Engineer: Which surface does this minibinder cover on its target, an EthD family reductase from Actinomycetota? Here are the sequences.

Target: MSKEPQTFAKWVVIWNLPPDTDVEAWEEWYWGHHVPLAIKMPGQVKYTVSKVEHVMYGAGYYRIAEQFFPDMDTLLASINSPEGKAVADDAGEFVVDLQLLASVETDVALDN

Starting binder: NQLPFILLSMAVEEVAYKDKDDAKEAERLLRKLQAGPTPEAIEEVRKLVEKLAKKSDDEAAVENLLEEFEKYRKKVERAQ

Predicted complex (target, then binder):
Amino acid sequence: MSKEPQTFAKWVVIWNLPPDTDVEAWEEWYWGHHVPLAIKMPGQVKYTVSKVEHVMYGAGYYRIAEQFFPDMDTLLASINSPEGKAVADDAGEFVVDLQLLASVETDVALDN
Amino acid sequence: NQLPFILLSMAVEEVAYKDKDDAKEAERLLRKLQAGPTPEAIEEVRKLVEKLAKKSDDEAAVENLLEEFEKYRKKVERAQ
């Protein structure tokens, strides 16, 4: 019995740190204050954050955050909620080169 | 300060995204506004916001859109 590929709406946030940022202090704020706010955003079914360890080509970014929602309606309502606006406000001046992307993600079956 | 524009853009997308033509128009006008918040660019976005507010049956999204546009407009006008 075949199954349809599962799709999600995914909110992608990518950024760099401002010049002369104290990276240890920034990480302490991020995990201690910012992530707890982001967890409260309604409707997300998965939340991952990554730290860029190596830039293989181009200018690069410092971190990537990804939040997964059942559909685009849920994603858009979440980022526009009081909780979503609080996350955007909290990030404020602590990030530069900010990229905000709303995408549709499809699991691609691997040959196994 | 990018926040007022970001919040406006998110509010517009929430209302516009289901209609392909509205989404395309929104993208074009928001990019124009971001490149330069001239009186012309602001008025074009105001007209877009008015159209979206009349079309949408999502009262909460419309209320948020109207609020975020007014906040953005005030911030830009005070900076000039």

Analyst: It covers a helical stretch of the target, from Met72 to Asp89, and reaches Leu100 on a strand. The binder's first helix supplies most of the contacts, and its fourth adds polar ones. All the structures and outcomes here are computed, with nothing measured.

Engineer: The first mutant combines E14I and K18A. Binder Glu14 rests against target Leu76 and Asn80 and hydrogen-bonds to the latter, while binder Lys18 forms a salt bridge with target Asp73. What happens?

Analyst: A large predicted loss, so the starting design remains our reference, the best so far. The mutant has no reliable placement on the target. Neither new side chain can make the old polar interactions, which may be why, but the two effects cannot be separated.

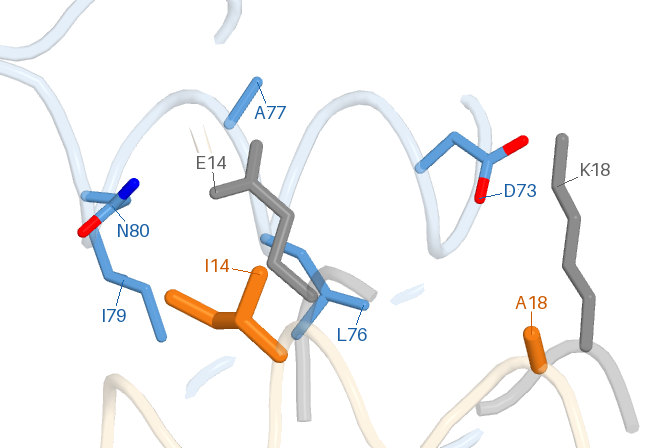
E14I and K18A near target Asp73, Leu76 and Asn80, with old side chains gray, new ones orange and target residues blue. Here and below, any dashes link polar atoms that lie close in one sampled model; the text counts only contacts that most of the models share.

Engineer: What about I6V? Binder Ile6 lies against target Leu100.

Analyst: It is predicted to bind worse. Valine still reaches Leu100, but with one carbon fewer it probably fills that hydrophobic contact less well.

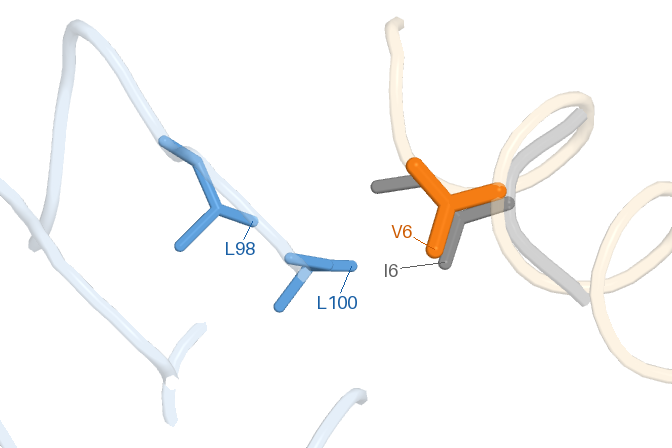
I6V beside target Leu98 and Leu100.

Engineer: And N64S with E68R, on the fourth helix? Binder Asn64 hydrogen-bonds to target Asn80 and Lys85, and binder Glu68 pairs with that lysine's charge.

Analyst: The calculation strongly disfavors the pair and settles on no dependable pose. Serine may be too short to bridge the two partners, and arginine would put a positive charge near Lys85. Either could be responsible.

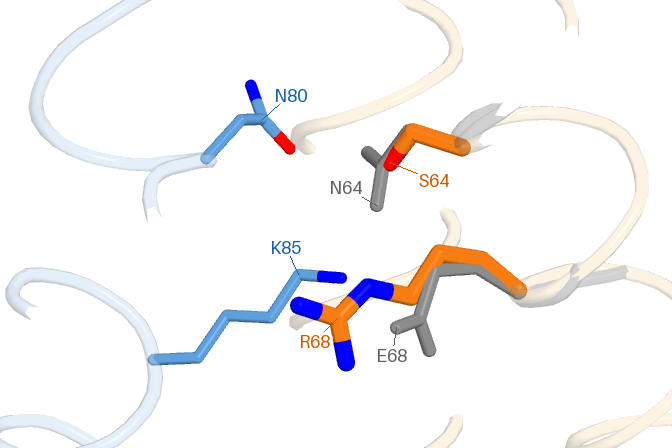
N64S and E68R overlaid on the reference pose, with target Asn80 and Lys85.

Engineer: Suppose we combine I6A and L7V. Binder Ile6 meets target Leu100, and binder Leu7 leans on target Lys85.

Analyst: That is predicted to destabilize the complex greatly. Ala6 only grazes Leu100, and Val7 only brushes target Ala88. Binder Leu3 also loses target Asp89, and binder Glu14 its hydrogen bond to target Asn80, although binder Met10 gains target Trp11. Shrinking both neighbors probably leaves the helix poorly seated.

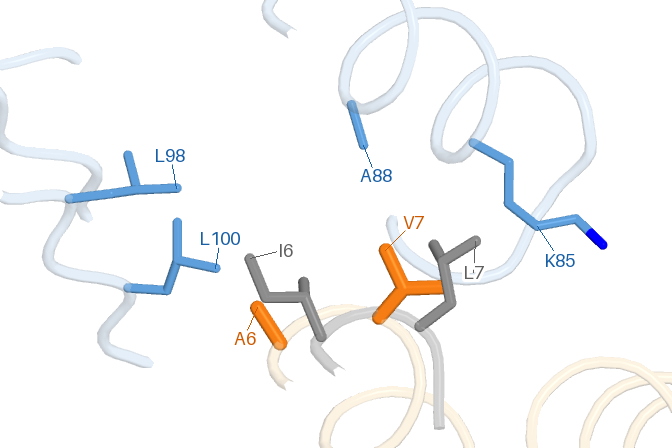
I6A and L7V facing target Lys85, Ala88, Leu98 and Leu100.

Engineer: How do M10F and E14Q fare? Binder Met10 touches target Ile79 and has a backbone hydrogen bond with target Asn80. Binder Glu14 has its contacts with target Leu76 and Asn80.

Analyst: They give a predicted gain, and both carry forward into the new reference. Phe10 keeps methionine's contacts and adds target Trp11 and Leu100, while Gln14 keeps glutamate's, hydrogen bond included. The ring plausibly fills a hydrophobic patch more fully, though removing the charge at 14 could also contribute.

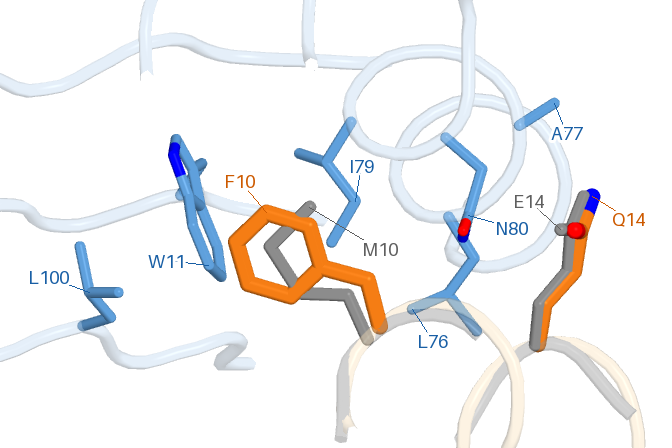
M10F and E14Q with target Trp11, Leu76, Ile79, Asn80 and Leu100.

Engineer: What does N64Q do to binder Asn64's hydrogen bonds with target Asn80 and Lys85?

Analyst: This mutant is predicted to bind far worse. Gln64 lies against Asn80 and bonds to its backbone, but the link to Lys85 is gone. The amide group is the same, so the extra length probably puts it out of position.

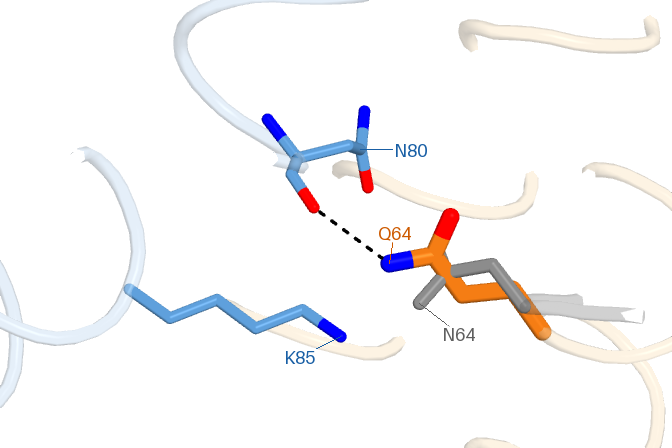
N64Q beside target Asn80 and Lys85.

Engineer: And N64R, replacing that same bridge between target Asn80 and Lys85?

Analyst: The predicted loss is large. Arg64 touches Asn80 and hydrogen-bonds to its backbone, but brings a like charge close to Lys85. Binder Lys18 also loses its salt bridge with target Asp73. Repulsion may add to the problem of a side chain that is too long.

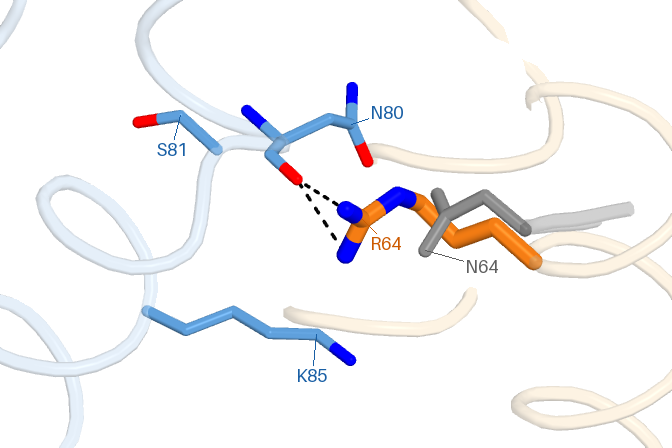
N64R near target Asn80, Ser81 and Lys85.

Engineer: Take Y17T with N64D. Binder Tyr17 covers target Met72, Asp73 and Leu76, hydrogen-bonding to Asp73's side chain and backbone. Binder Asn64 links target Asn80 and Lys85.

Analyst: Together they are heavily disfavored by the calculation. Thr17 retains only Leu76. Asp64 forms a salt bridge with Lys85 but lets go of Asn80, perhaps because it has no amide hydrogen to donate. Both positions give up contacts, so the blame could lie with either.

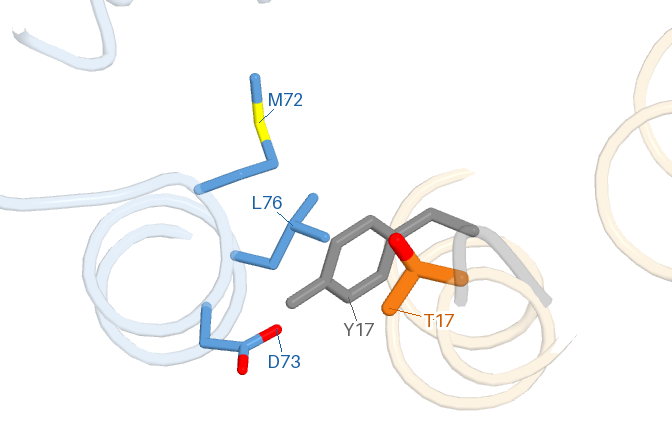
Y17T with target Met72, Asp73 and Leu76.

Engineer: What of I6S plus A11E? Binder Ile6 sits against target Leu100, and binder Ala11 has a backbone hydrogen bond with target Asn80.

Analyst: The result is a large predicted loss, with no trustworthy binding arrangement. Serine offers Leu100 little hydrophobic surface, and glutamate may crowd a spot where the backbone comes close to the target. The pair does not show which matters more.

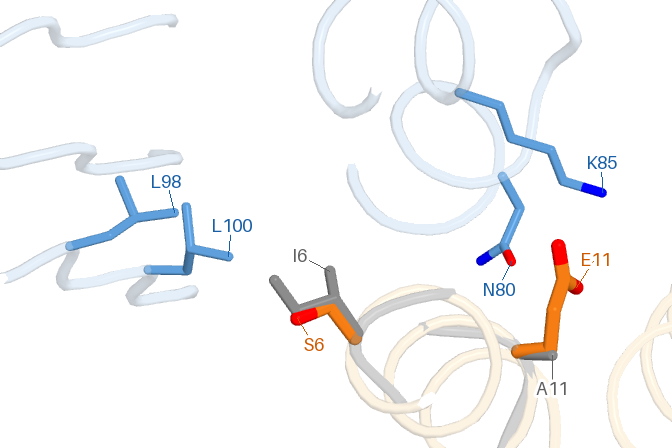
I6S and A11E overlaid on the reference pose, with target Asn80, Lys85, Leu98 and Leu100.

Engineer: How about N64E alone, in place of binder Asn64's bonds to target Asn80 and Lys85?

Analyst: It is predicted to destabilize the complex severely. Glu64 lies along Lys85 and forms a salt bridge with it, but Asn80 is lost. No replacement at 64 is seen holding both partners, which suggests that bridging them matters more than complementary charge.

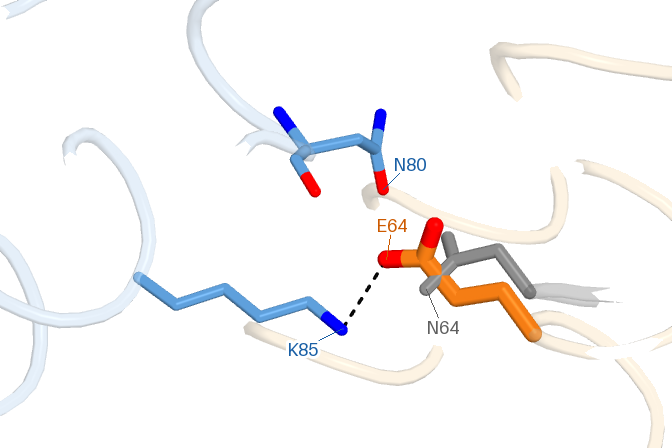
N64E beside target Asn80 and Lys85.

Engineer: What comes of Q2R? Binder Gln2 has no consistent contact with the target.

Analyst: The calculation favors it, and Arg2 joins the reference. It hydrogen-bonds to the backbone of target Gly92 and Val95 and rests against target Leu98, all in loops. Arginine's reach and hydrogen-bond donors suit exposed backbone carbonyls, so it probably helps by extending the interface.

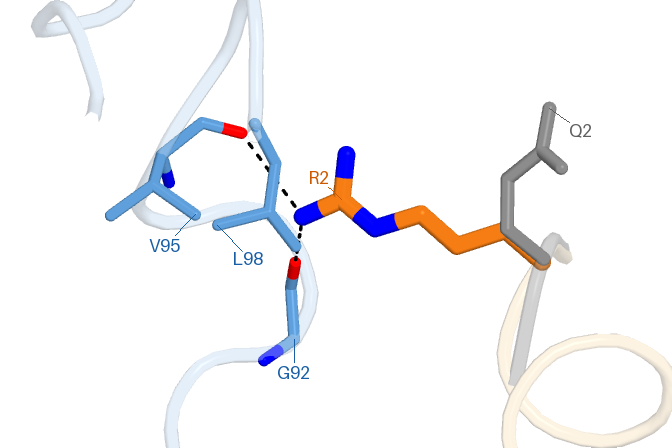
Q2R with target Gly92, Val95 and Leu98.

Engineer: And I6E, where binder Ile6 meets target Leu100?

Analyst: Predicted binding is much worse, and the binder's position becomes uncertain. A carboxylate is costly to bury against leucine. Taken with the valine result, this suggests that position 6 needs both hydrophobic character and enough bulk.

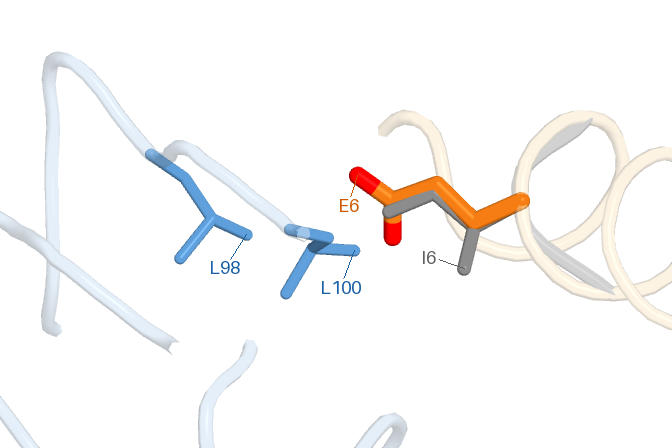
I6E overlaid on the reference pose, with target Leu98 and Leu100.

Engineer: What about A11I? Binder Ala11 meets target Asn80 through a backbone hydrogen bond.

Analyst: This change is strongly disfavored, and the calculation yields no convincing pose. The likely explanation is lack of room, with a branched side chain preventing the close approach that the bond needs. Crowding would also fit the mutant with glutamate here.

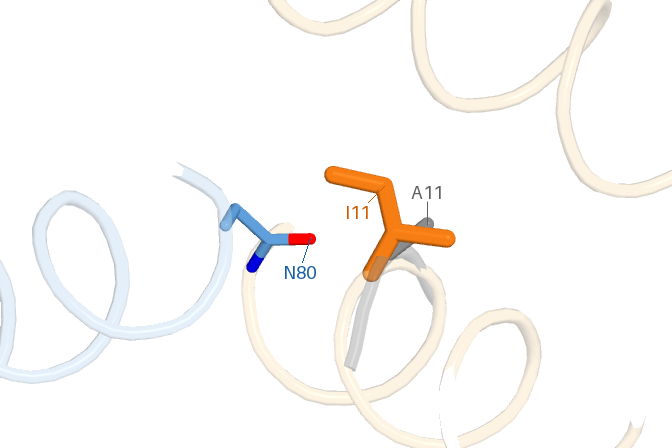
A11I overlaid on the reference pose, with target Asn80.

Engineer: Consider F10V with K18Q. Binder Phe10 touches target Trp11, Ile79 and Leu100, with a backbone bond to Asn80. Binder Lys18 pairs with target Asp73.

Analyst: They bring a steep predicted loss. Val10 touches Ile79 and Asn80 and keeps the backbone bond, but misses Trp11 and Leu100. Gln18 makes a hydrogen bond to Asp73 in place of the salt bridge, and binder Tyr17 loses its bond to that residue's backbone. Thinner packing and the lost charge pair are both plausible causes.

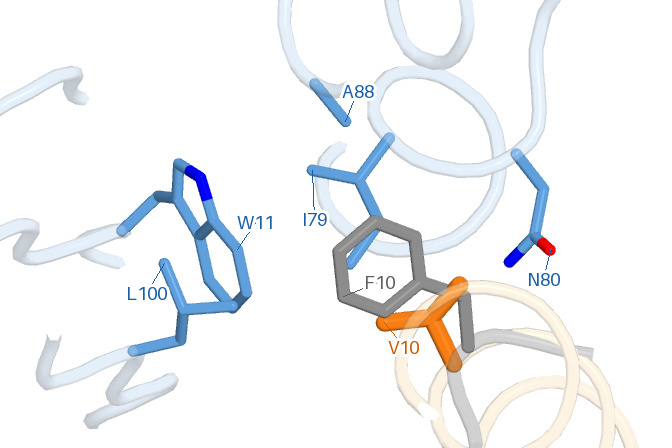
F10V with target Trp11, Ile79, Asn80, Ala88 and Leu100.

Engineer: And F10M with K74E? Binder Phe10 spans target Trp11, Ile79 and Leu100, while binder Lys74 makes no lasting target contact.

Analyst: Predicted binding is essentially unchanged, so the reference keeps Phe10 and Lys74. Met10 holds Trp11, Ile79 and the backbone bond to target Asn80, but not Leu100. Glu74 also has no steady partner. A long hydrophobic side chain seems adequate at 10 in this setting, which cautions against crediting the earlier gain to the ring alone.

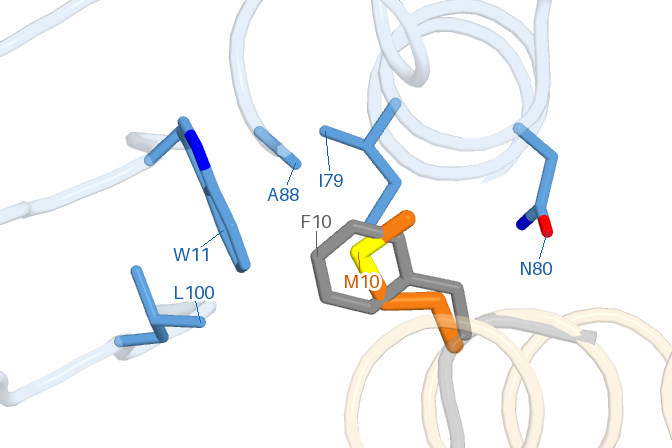
F10M with target Trp11, Ile79, Asn80, Ala88 and Leu100.

Engineer: What happens with L7R? Binder Leu7 rests on target Lys85.

Analyst: The complex is predicted to be far less stable. Arg7 still touches Lys85, hydrogen-bonds to its backbone and forms a salt bridge with target Asp89, while binder Leu3 loses its contact with Asp89. The added bonds do not explain the result. Possibly they fail to repay burying a charge and disturbing the neighboring leucine.

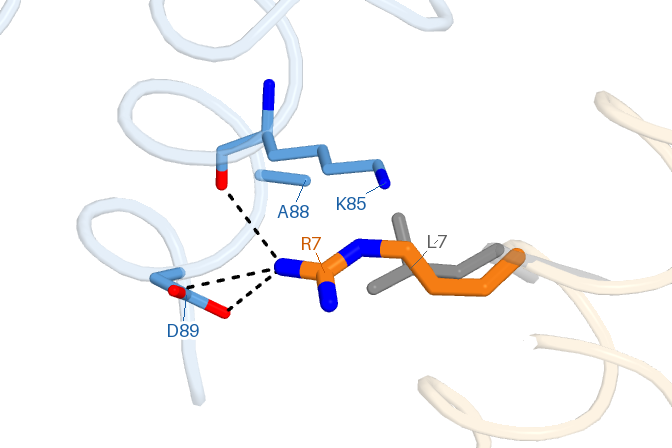
L7R with target Lys85, Ala88 and Asp89.

Engineer: How about F10Y with E13M? Binder Phe10 contacts target Trp11, Ile79 and Leu100, plus Asn80 through a backbone bond. Binder Glu13 only skims target Leu76.

Analyst: The pair is predicted to stabilize the complex, and both changes enter the reference. Tyr10 has the same partners as phenylalanine, and Met13 still only skims Leu76. The contacts do not account for the gain, and neither change can be credited alone.

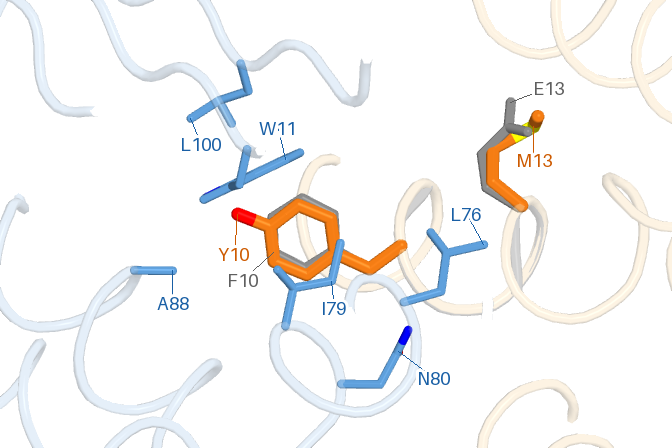
F10Y and E13M with target Trp11, Leu76, Ile79, Asn80 and Leu100.

Engineer: Which design comes out best overall?

Analyst: That latest mutant, which differs from the start by Q2R, M10Y, E13M and E14Q. It is predicted to bind far better than the starting design, and its interface is modelled with confidence.

Final binder: NRLPFILLSYAVMQVAYKDKDDAKEAERLLRKLQAGPTPEAIEEVRKLVEKLAKKSDDEAAVENLLEEFEKYRKKVERAQ

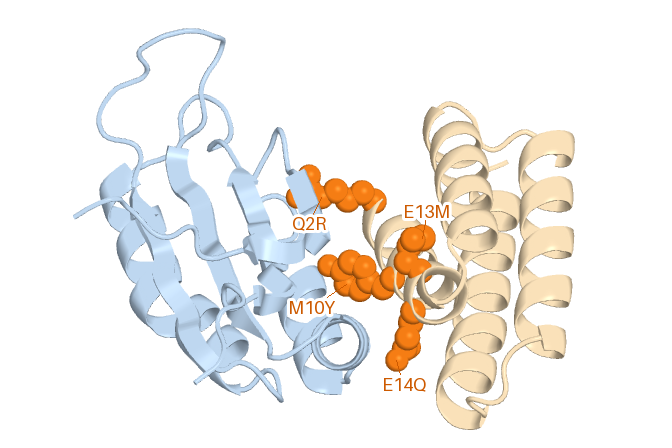
The whole final complex, with the target pale blue, the binder pale orange and the side chains that differ from the start as orange spheres.

Engineer: So what does this target want from a binder?

Analyst: The predictions favor a helix with a well-filled hydrophobic face. Binder Leu3 covers target Ala88 and Asp89, Ile6 meets target Leu100, and Leu7 lies on target Lys85. Position 10 suits an aromatic ring, or possibly methionine, reaching target Trp11 and Ile79. Position 11 is best kept as small as alanine beside target Asn80.

They also favor precisely placed polar groups: binder Arg2 to reach the target's loop backbone, and binder Asn64 to bridge target Asn80 and Lys85. The best design also has Gln14 against target Leu76 and Asn80, Tyr17 and Lys18 at target Asp73, Glu68 paired with target Lys85, and Met13 at the edge, though these are only ever changed in pairs.

The calculations argue against shrinking or charging the binder's hydrophobic residues at 6 and 7, adding bulk at 11, or replacing Asn64, even when the replacement offers a new salt bridge.